The binder covers a patch of the target, a DUF4397 domain-containing protein, where several strands present mostly hydrophobic side chains, edged by loops and a few charged residues. The binder is an antibody Fv that reaches this surface mainly through CDR-H3, CDR-L1 and CDR-L3. All structures and binding outcomes here are computed, and none has been measured in an experiment.

Target sequence: MTVHDPEDSPAPLPDGSYDVFVVNADDLPTAGGSTTALDLTIVSGEHRAETFALTAPVRLGEPTDLIGLPATLTIDAGAPSVRIDR

Starting design: VH: QVQLVQSGGEVKKPGASVKVSCKASGYTSTNDRISWVRQAPGQGLEWMGWINPSDGKTNYEQKFQGRVTMTTDTSTGTAYMELRSLTSDDTAVYYCARRTIIFGGLFSVLVMDVWGQGTTVTVSS VL: DIQLTQSPDSLAVSLGERATINCKSSQSGDPDEIVFPSIAWYQQKPGQPPKLLIYWYHTRESGVPDRFSGSGSGTDFTLTISSLQAEDVAVYYCQQQTPKYYTFGGGTKVDIK

Backbone model:
């Protein structure tokens, strides 16, 4: 993510909740073990089919168990959080 | 060019209250919040809470719930932080800081990009 | 509920050498809600308020020299000063915030060796 490039300044996601699903997941090694890198896509509405990547602060489980799961992206004051529906 | 100017230092007795002011000058936006952060002598930074100047909403750190009140005066552009029932553990430098949103792509980031000069509050008997 | 652990607590580095400061983020509270860190780095010189150096873990604030860089992924974040200058003697803080959580690391004091 880059800050302030006039030619690359699309509108951010408005605050709210978005239905997404996990397109891909990978183990990402860290000094203390591993975390999960997620690729997600928005499934409905104005931003349908927009994709994004987020790296979780902890390991979320086996990557193959995560792929294809539905999830909810919440934007609150511009900050994202994700709840995966297991 | 936002600047935050705070009120002067204060000496208080245990059990008293203190109210620190923070006057914003220059351009601000409705996305901005005023955060309050304190720092005891020789210690790190401790976030206390924020206030939204546009609607008066606040968010206080749990440790300060019930002891802190944050307010704004929109006519003067001044934010206030009042801390009640002071003890010697409240001796610190109290900072106000502008918390703002920087947008990038689909997401945004929250930063404290402008800080006041600090207000020393000393609580002693 | 999020905790930030900085290491080391203090660091002495010769002028012109590299200083490396680490910040590790935790996640607590609701285990089913994944909050994504928005890491910022601040410099505080003696007697002064903190100054924003880096936000979104790697982006330098305007006016910050190129010798300051940030990196990291997952829970592990690093501030690097590639060639320490005398004016870089300070305490450095990482910070993570979401709408609900504003947490500073404990600070890393950087001195000249």
């Amino acid at each position: 993510m880059t800050v302030h490039d006039p030619e690359d300044s699309p509108a951010p996601l408005p605050d709210g909740s978005y239905d997404v699903f996990v397109v891909n997941a990978d183990d990402l090694p860290t000094a203390g073990g591993s975390t999960t890198a997620l690729d997600l896509t928005i499934v409905s509405g104005e931003h349908r089919a927009e994709t994004f990547a987020l790296t979780a602060p902890v390991r979320l489980g086996e990557p193959t168990d995560l792929i294809g799961l539905p999830a909810t992206l919440t934007i609150d004051a511009g900050a994202p959080s994700v709840r995966i529906d297991r | 060019q936002v600047q935050l100017v705070q009120s002067g230092g204060e000496v208080k007795k245990p059990g008293a209250s203190v109210k620190v002011s923070c006057k914003a000058s220059g351009y601000t936006s409705t996305n901005d919040r005023i955060s309050w952060v304190r720092q005891a002598p020789g210690q790190g930074l401790e976030w206390m809470g924020w206030i939204n100047p546009s609607d008066g909403k606040t968010n206080y750190e749990q440790k300060f719930q019930g002891r802190v009140t944050m307010t704004t005066d929109t006519s003067t552009g001044t934010a206030y932080m009042e801390l009640r029932s002071l003890t010697s553990d409240d001796t610190a430098v109290y900072y106000c800081a502008r918390r703002t949103i920087i947008f990038g792509g689909l997401f945004s980031v929250l930063v404290m990009d402008v800080w006041g000069q600090g207000t020393t509050v000393t609580v002693s008997s | 509920d999020i905790q930030l652990t900085q290491s080391p607590d203090s660091l002495a580095v010769s002028l012109g050498e590299r200083a490396t400061i680490n910040c590790k983020s935790s996640q607590s509270g609701d285990p089913d809600e994944i909050v994504f860190p928005s890491i910022a780095w601040y410099q505080q010189k003696p007697g002064q308020p903190p100054k924003l150096l880096i936000y979104w873990y790697h982006t330098r604030e305007s006016g910050v020299p190129d010798r300051f860089s940030g990196s990291g992924s997952g829970t592990d974040f690093t501030l690097t000063i590639s060639s320490l200058q005398a004016e870089d003697v300070a305490v450095y803080y990482c910070q993570q915030q979401t709408p609900k959580y504003y947490t500073f690391g404990g600070g890393t004091k950087v001195d000249i060796k």

Numbering runs sequentially along each chain and follows no antibody scheme. Binder residues carry VH or VL, and residues without a chain label belong to the target. Each variant is built on the parent, the best design so far.

At the start, VH Phe107 lies against the target's Phe52, Leu54, Leu73, Ile75 and Pro80. Beside it, VL Phe36 covers Leu54, Thr55, Ala56, Pro80 and Val82, while VL Ile34 meets Ala56, Pro57, Leu60 and Ile84.

## Variant 1: VH 108 and VL 32

Q: Briefly, what does VH Ser108Asp with VL Asp32Ile do to binding?

A: It impairs predicted binding, so the parent stays. VH Ser108 rests against the target's Gly78, and VL Asp32 only grazes Val82, Arg83 and Ile84. The variant cannot be placed reliably on the target, so the cause is unclear, though a carboxylate may be awkward so near the backbone of Gly78.

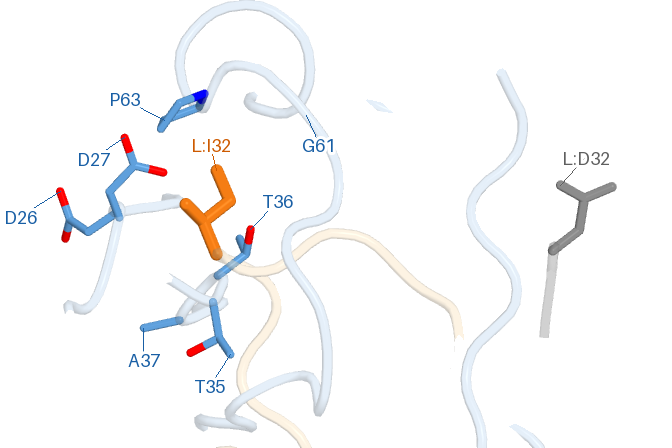
VL Asp32Ile is overlaid on the parent's pose, with the old side chain gray, the new one orange, and target residues including Asp26, Thr35 and Pro63 blue. The close-ups each come from a single predicted structure, whose polar contacts are dashed; the discussion ignores those that don't recur across predictions.

## Variant 2: CDR-H3 and three VL sites

Q: How should VH Leu106Ile with VL Ile34Asn/Tyr55Arg/Pro99Ser rank against the parent?

A: Below it in predicted binding. In the parent, VH Leu106 touches Leu13 and Phe52, VL Pro99 meets Asp76, Ala77 and Ala79, and VL Tyr55 has no steady partner. No dependable pose emerges, but putting polar asparagine in the hydrophobic surroundings of VL Ile34 is one plausible cost.

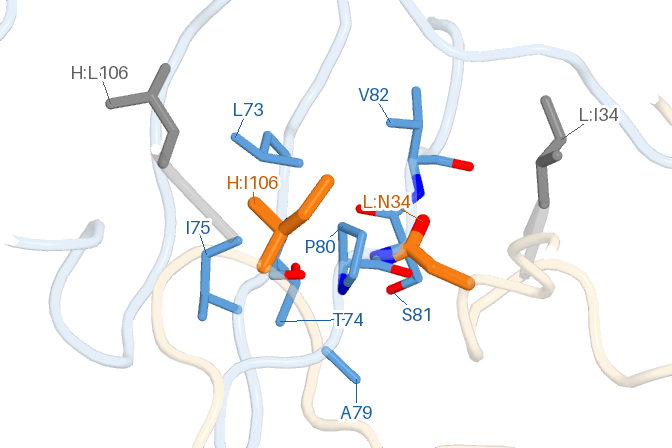
VL Ile34Asn and VH Leu106Ile are overlaid on the parent's pose, with target Leu73, Ile75, Pro80 and Val82.

## Variant 3: three loops at once

Q: Does VH Leu106Arg/Val109Arg with VL Asp32Asn/Pro99Gly outperform the parent?

A: Yes, by a large predicted margin, and all four substitutions carry forward. VH Arg106 keeps leucine's packing and backbone hydrogen bond with Leu13. It gives up Phe52 but reaches Pro10, hydrogen-bonds to the Ala11 backbone and forms a salt bridge with Glu50. Arginine's long stem and charged tip seem well matched to this mixed edge.

VL Asn32 turns a glancing contact into a backbone hydrogen bond with Ile84, plus packing and a hydrogen bond with Arg86. VH Arg109 brushes Gly78 through Pro80, where valine had no steady contact. VL Gly99 loosens proline's hold near Asp76, and neighboring VL Lys100 now lies against that residue. No single substitution can claim the gain.

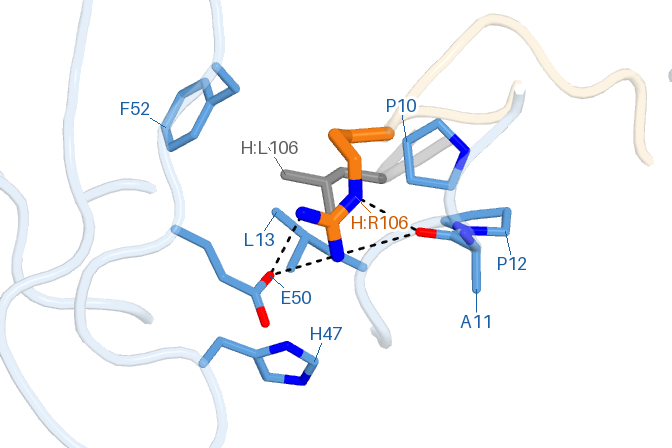
VH Leu106Arg is shown with target Pro10, Ala11, Leu13, Glu50 and Phe52.

## Variant 4: three aromatics and an isoleucine

Q: How does VH Phe103Ser with VL Ile34Leu/Phe36Val/Tyr55Thr compare with the parent in affinity?

A: It is predicted to fall far short. VH Phe103 loses the ring that sits on the target's Pro12, VL Phe36 loses the ring spanning Leu54 and Val82, and VL Ile34 changes shape beside Leu60. Lost hydrophobic coverage is a reasonable guess, although the variant's placement is too uncertain to confirm it.

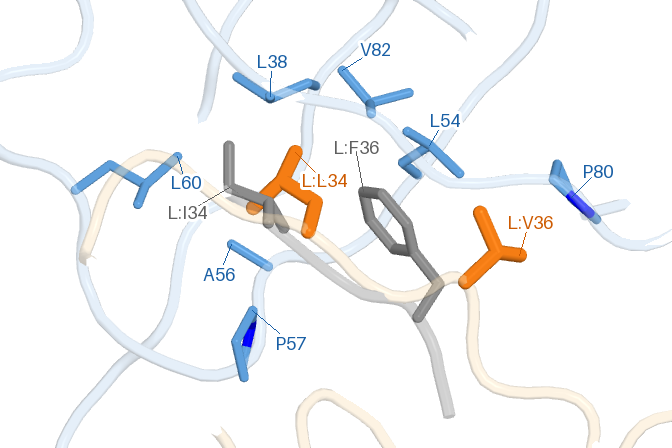
VL Ile34Leu/Phe36Val is shown with target Leu54, Ala56, Leu60 and Val82.

## Variant 5: swapping rings

Q: My budget covers only variants that improve binding. Does VH Phe107Trp with VL Phe36His qualify?

A: It doesn't; predicted binding drops sharply. Both phenylalanines press on the target's Leu54 and Pro80. Tryptophan may be too bulky for one site and histidine too polar for the other, but there is no trustworthy pose in which to check.

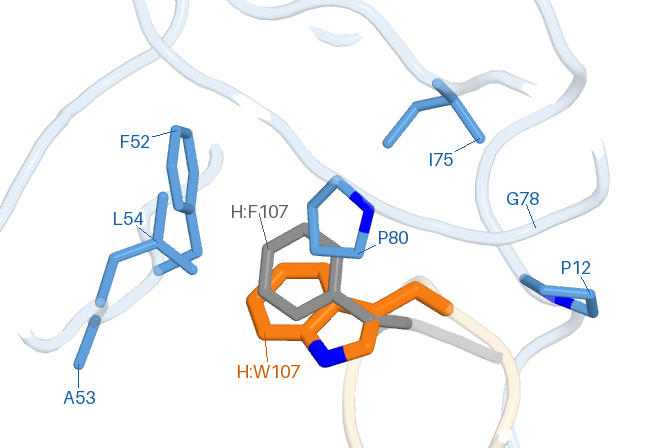
VH Phe107Trp is shown with target Phe52, Leu54, Ile75 and Pro80.

## Variant 6: VH 108 and CDR-L1

Q: With VH Ser108Tyr and VL Asn32His/Val35Leu/Phe36Glu, does the binder become less sticky toward the target?

A: Yes, it is expected to be far less sticky. In the parent, VH Ser108 and VL Asn32 make backbone hydrogen bonds with Gly78 and Ile84 respectively, and VL Val35 skims Pro57 and Ser81. The new contacts are uncertain. Glutamate at VL 36 would put a charge on a largely nonpolar surface, which is usually costly.

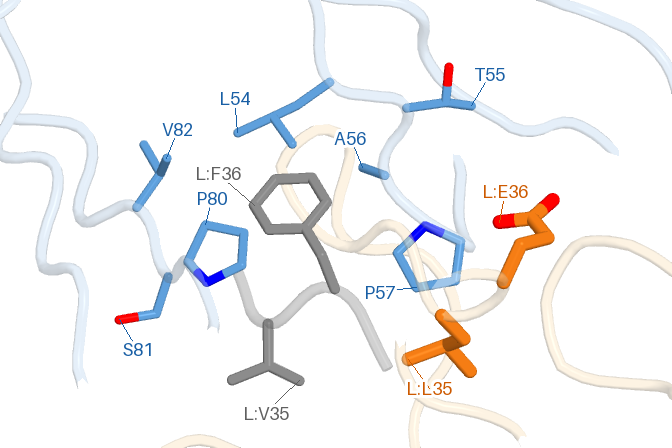
VL Val35Leu/Phe36Glu is overlaid on the parent's pose, with target Leu54, Pro57, Pro80 and Val82.

## Variant 7: two charged positions

Q: In short, how does VH Arg109Lys with VL Asp30Gln affect binding?

A: It greatly impairs predicted binding and leaves no reliable pose. VH Arg109 touches the target only lightly, and lysine preserves its charge. VL Asp30 forms a salt bridge with Arg83 that neutral glutamine cannot reproduce. That loss is a plausible cause, but neither substitution is tested alone.

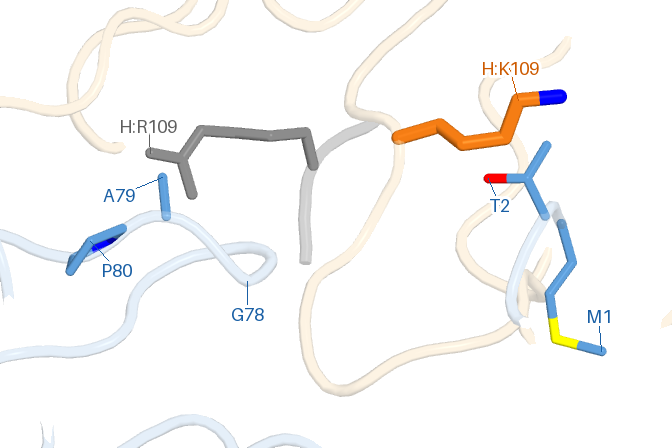
VH Arg109Lys is overlaid on the parent's pose, with target Gly78, Ala79 and Pro80.

## Variant 8: VL 33 and VL 100

Q: Where does VL Glu33Phe/Lys100Arg rank against the parent?

A: Above it in predicted binding, and both substitutions carry forward. VL Phe33 trades glutamate's salt bridge with Arg83 for packing against Ser81 and Arg83. VL Arg100 keeps lysine's contact with Asp76 and adds a salt bridge to it. A flat ring can lie along an arginine, and a guanidinium group pairs well with a carboxylate, so either change could contribute.

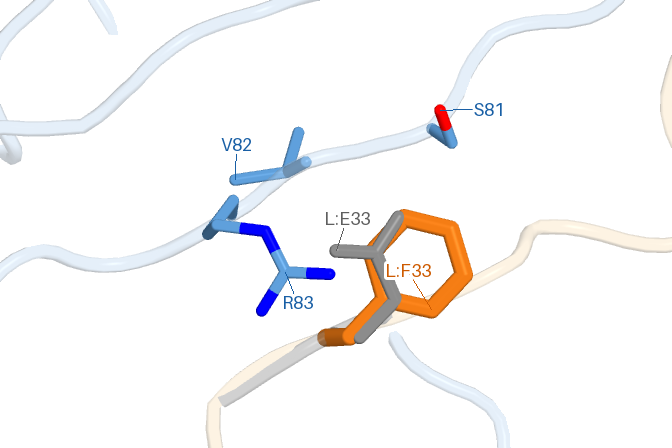
VL Glu33Phe is shown with target Ser81, Val82 and Arg83.

## Variant 9: VL 33 and the framework

Q: Does VL Phe33Leu/Tyr55His outperform the parent?

A: No, it is predicted to underperform badly. VL Leu33 still meets Arg83 but misses Ser81, while VL 55 has no steady contact before or after. Elsewhere, VL Gln27 leaves Pro57, and VL Arg100 loses both its packing and its salt bridge with Asp76. Some of the cost may therefore arise away from the substituted sites.

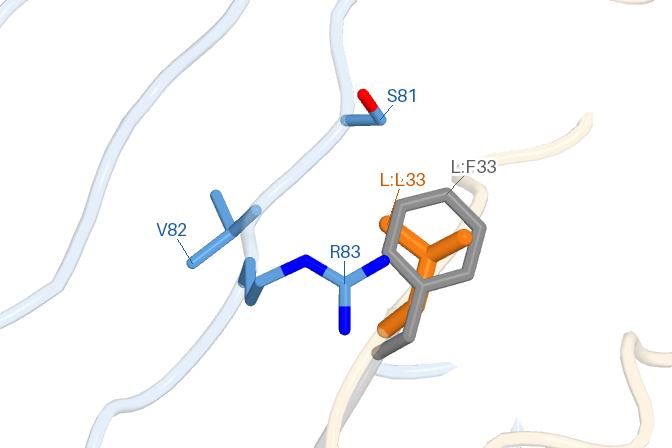
VL Phe33Leu is shown with target Ser81, Val82 and Arg83.

## Variant 10: two tryptophans

Q: How does the affinity of VH Phe103Trp with VL Phe36Trp compare with the parent's?

A: Its computed affinity falls far short. Yet VH Trp103 stays on Pro12, and VL Trp36 keeps phenylalanine's partners while adding Pro57 and a hydrogen bond to the Thr55 backbone. VL Asn32 also gains packing against Ile84. The contacts do not explain this result, a reminder that touching more of the target need not mean a better fit.

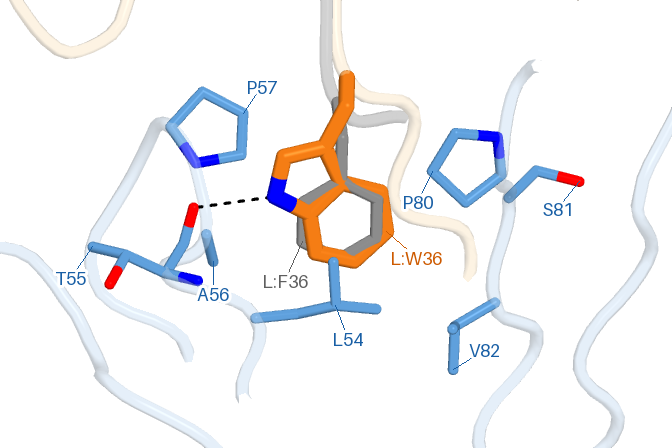
VL Phe36Trp is shown with target Leu54, Thr55, Pro57 and Val82.

## Variant 11: CDR-H3, CDR-L1 and CDR-L2

Q: If I can pay only for better binders, does VH Gly105Asp/Arg106His with VL Phe36Leu/Thr59Trp qualify?

A: It doesn't; predicted binding falls steeply, and the pose is unresolved. In the parent, VH Gly105 skims His4 and Pro10 through Pro12, and VL Thr59 has no steady contact. Shorter, mostly neutral histidine is unlikely to maintain the salt bridge from VH 106 to Glu50, and leucine at VL 36 offers less surface than phenylalanine.

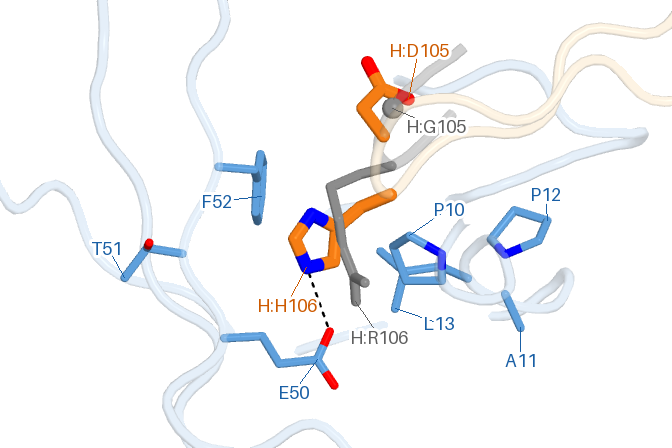
VH Gly105Asp/Arg106His is shown with target Pro10, Pro12, Leu13 and Glu50.

## Variant 12: VL 32 and the framework

Q: Does VL Asn32Arg/Tyr55Leu make the binder less sticky?

A: Yes, it is modeled as less sticky. VL Arg32 keeps the backbone bond with Ile84 and the packing with Arg86, but loses the hydrogen bond to Arg86 and brings positive charge close to Arg83. These costs may outweigh the new contacts of VL Leu55 with Val3, VL Ser73 with Thr30 and VL Gln97 with Ala79.

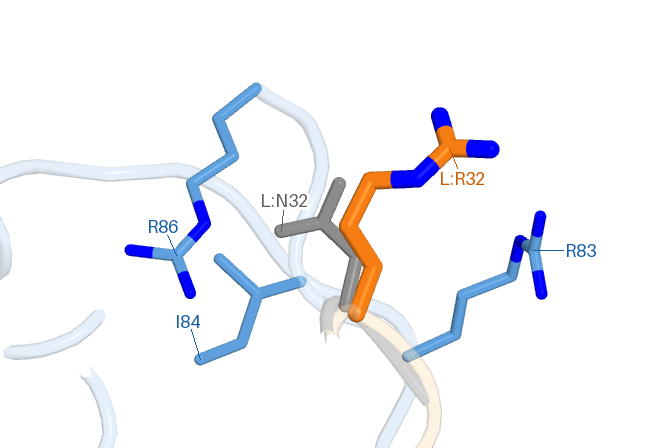
VL Asn32Arg is shown with target Arg83, Ile84 and Arg86.

## Variant 13: phenylalanines and arginines

Q: Briefly, what does VH Phe107Thr/Arg109Tyr with VL Phe33Leu/Arg100Met do to binding?

A: It impairs predicted binding. Small, polar VH Thr107 only brushes Phe52, vacating the hydrophobic patch that phenylalanine covers, and VH Tyr109 loses arginine's light contacts. VL Leu33 again misses Ser81, and neutral VL Met100 touches Asp76 without a salt bridge. VL Asn32 also stops packing against Arg86. New hydrogen bonds, from VH Arg106 to the Thr51 backbone and VL Ser73 to Thr30, apparently do not compensate.

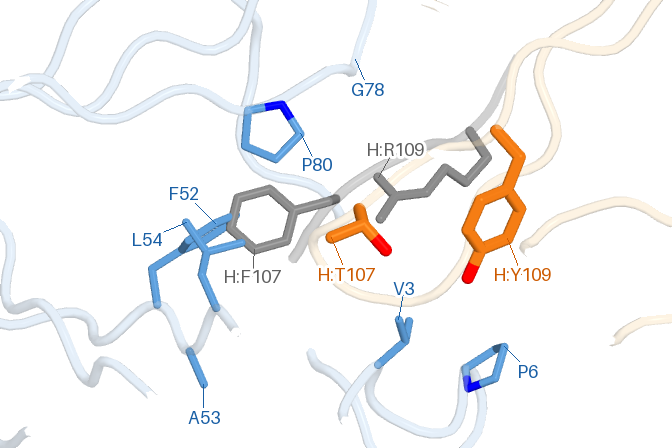
VH Phe107Thr/Arg109Tyr is shown with target Phe52, Leu54, Gly78 and Pro80.

## Variant 14: neighbors in CDR-L1

Q: How should VL Phe33Ile/Ile34Thr be ranked against the parent?

A: Far below it in predicted binding. VL Ile33 holds Arg83 but not Ser81. VL Thr34 retains Ala56 and the backbone bond with Val82 but loses Leu60 and Ile84, suggesting that it is too short and polar for this spot. VL Asn32 also lets go of Arg86.

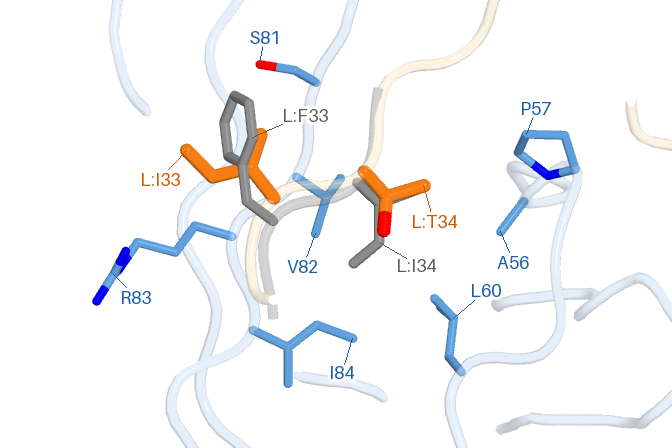
VL Phe33Ile/Ile34Thr is shown with target Ala56, Leu60, Ser81, Arg83 and Ile84.

## Variant 15: three aromatics and a valine

Q: Does VH Ile102Tyr/Arg106Tyr with VL Asn32Trp/Gly99Val outperform the parent?

A: No, it underperforms by a wide predicted margin. VH Tyr106 keeps Leu13 and touches Glu50, but loses the salt bridge, Pro10 and the Ala11 hydrogen bond. VL Trp32 spreads over Leu60, Leu66 and Ile84 while losing the hydrogen bond to Arg86. VH Tyr102 now grazes His4, and VL Val99 meets Asp76.

Other packing shifts too: despite some gains, VH Phe107 leaves Leu54, VL Ile34 leaves Leu60 and VL Phe36 leaves Thr55. The added bulk seems a poor exchange for specific polar pairings.

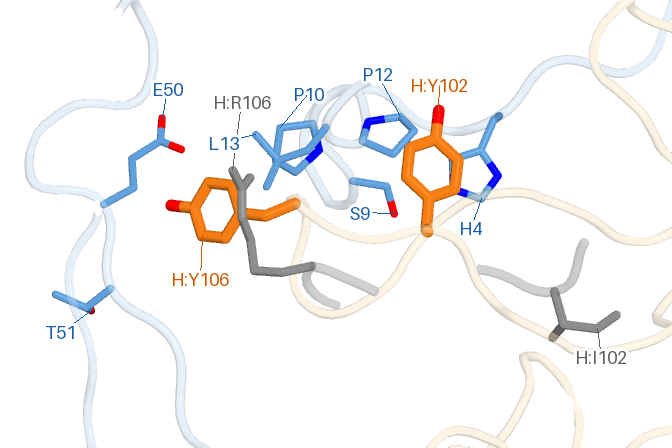
VH Ile102Tyr/Arg106Tyr is shown with target His4, Pro10, Leu13 and Glu50.

## Variant 16: the VH loops and CDR-L3

Q: On a budget reserved for better binding, does VH Ser29Phe/Asn52Asp/Arg99Tyr with VL Tyr102Ile qualify?

A: It qualifies; predicted binding goes up, and all four substitutions carry forward. Of the old residues, only VH Arg99 even grazes the target, at Ala77, and none of the new ones makes a steady contact. VL Gln97 gains packing against Ala79. An indirect effect on loop shape is possible, but the contacts leave the gain largely unexplained.

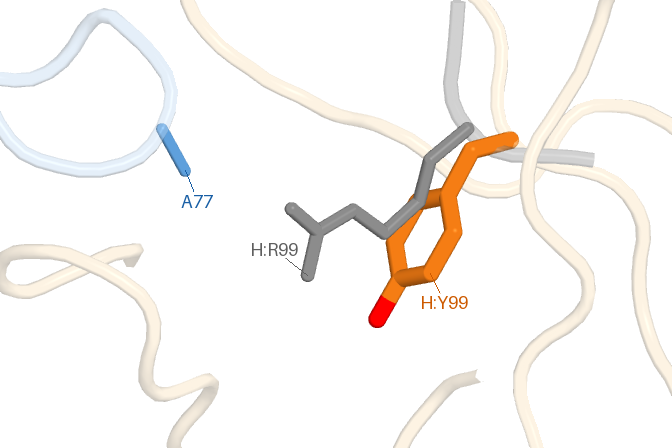
VH Arg99Tyr is shown with target Ala77.

## Variant 17: CDR-L1 and CDR-L3

Q: With VL Phe33Val/Val35Leu/Pro37Ala/Arg100Lys, does the binder become less sticky?

A: Yes, it is predicted to be far less sticky, so the parent stays. VL Val33 loses Ser81, VL Ala37 loses proline's contact with Pro57, and VL Leu35 remains peripheral. VL Lys100 touches Asp76 without the salt bridge, suggesting that arginine's reach and shape matter as well as its charge.

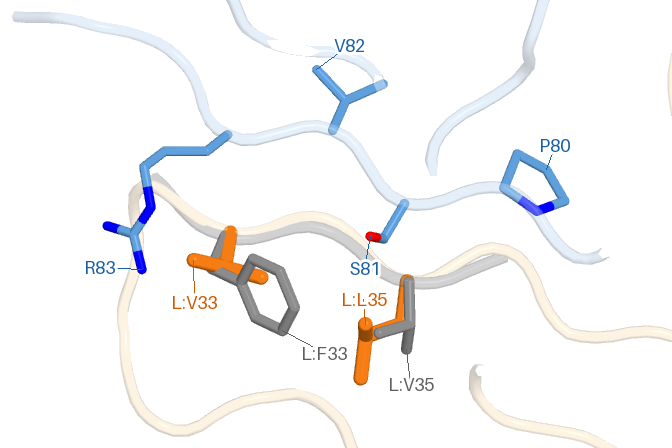
VL Phe33Val/Val35Leu is shown with target Pro80, Ser81, Val82 and Arg83.

## What this target wants

The best design overall is variant 16, which also inherits the substitutions of variants 3 and 8. It is predicted to bind far better than the start, with a confidently modeled interface.

Final design: VH: QVQLVQSGGEVKKPGASVKVSCKASGYTFTNDRISWVRQAPGQGLEWMGWIDPSDGKTNYEQKFQGRVTMTTDTSTGTAYMELRSLTSDDTAVYYCARYTIIFGGRFSRLVMDVWGQGTTVTVSS VL: DIQLTQSPDSLAVSLGERATINCKSSQSGDPNFIVFPSIAWYQQKPGQPPKLLIYWYHTRESGVPDRFSGSGSGTDFTLTISSLQAEDVAVYYCQQQTGRYITFGGGTKVDIK

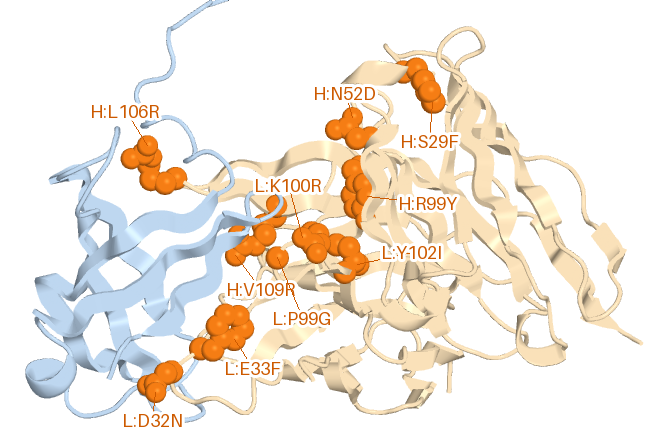
The whole final complex has the target in pale blue, the binder in pale orange, and side chains that differ from the start as orange spheres.

The predictions favor a hydrophobic center: phenylalanine at VH 107 and VL 36 over the target's Leu54 and Pro80, and isoleucine at VL 34 against Leu60 and Ile84. Further out, VH Phe103 covers Pro12, and VL Phe33 spans Ser81 and Arg83, whereas leucine, isoleucine and valine there reach only Arg83.

Around the rim, they favor matched polar partners: VH Arg106 for Glu50, VL Arg100 for Asp76, VL Asp30 for Arg83 and VL Asn32 for Arg86. Backbone hydrogen bonds tie CDR-H3 to Leu13 and Gly78, and CDR-L1 to Val82 and Ile84.

They disfavor shrinking or enlarging the central hydrophobic side chains, making them polar, giving up the rim's final salt bridges, and placing positive charge beside Arg83. Because every variant combines substitutions, each of these preferences is an inference from groups of changes.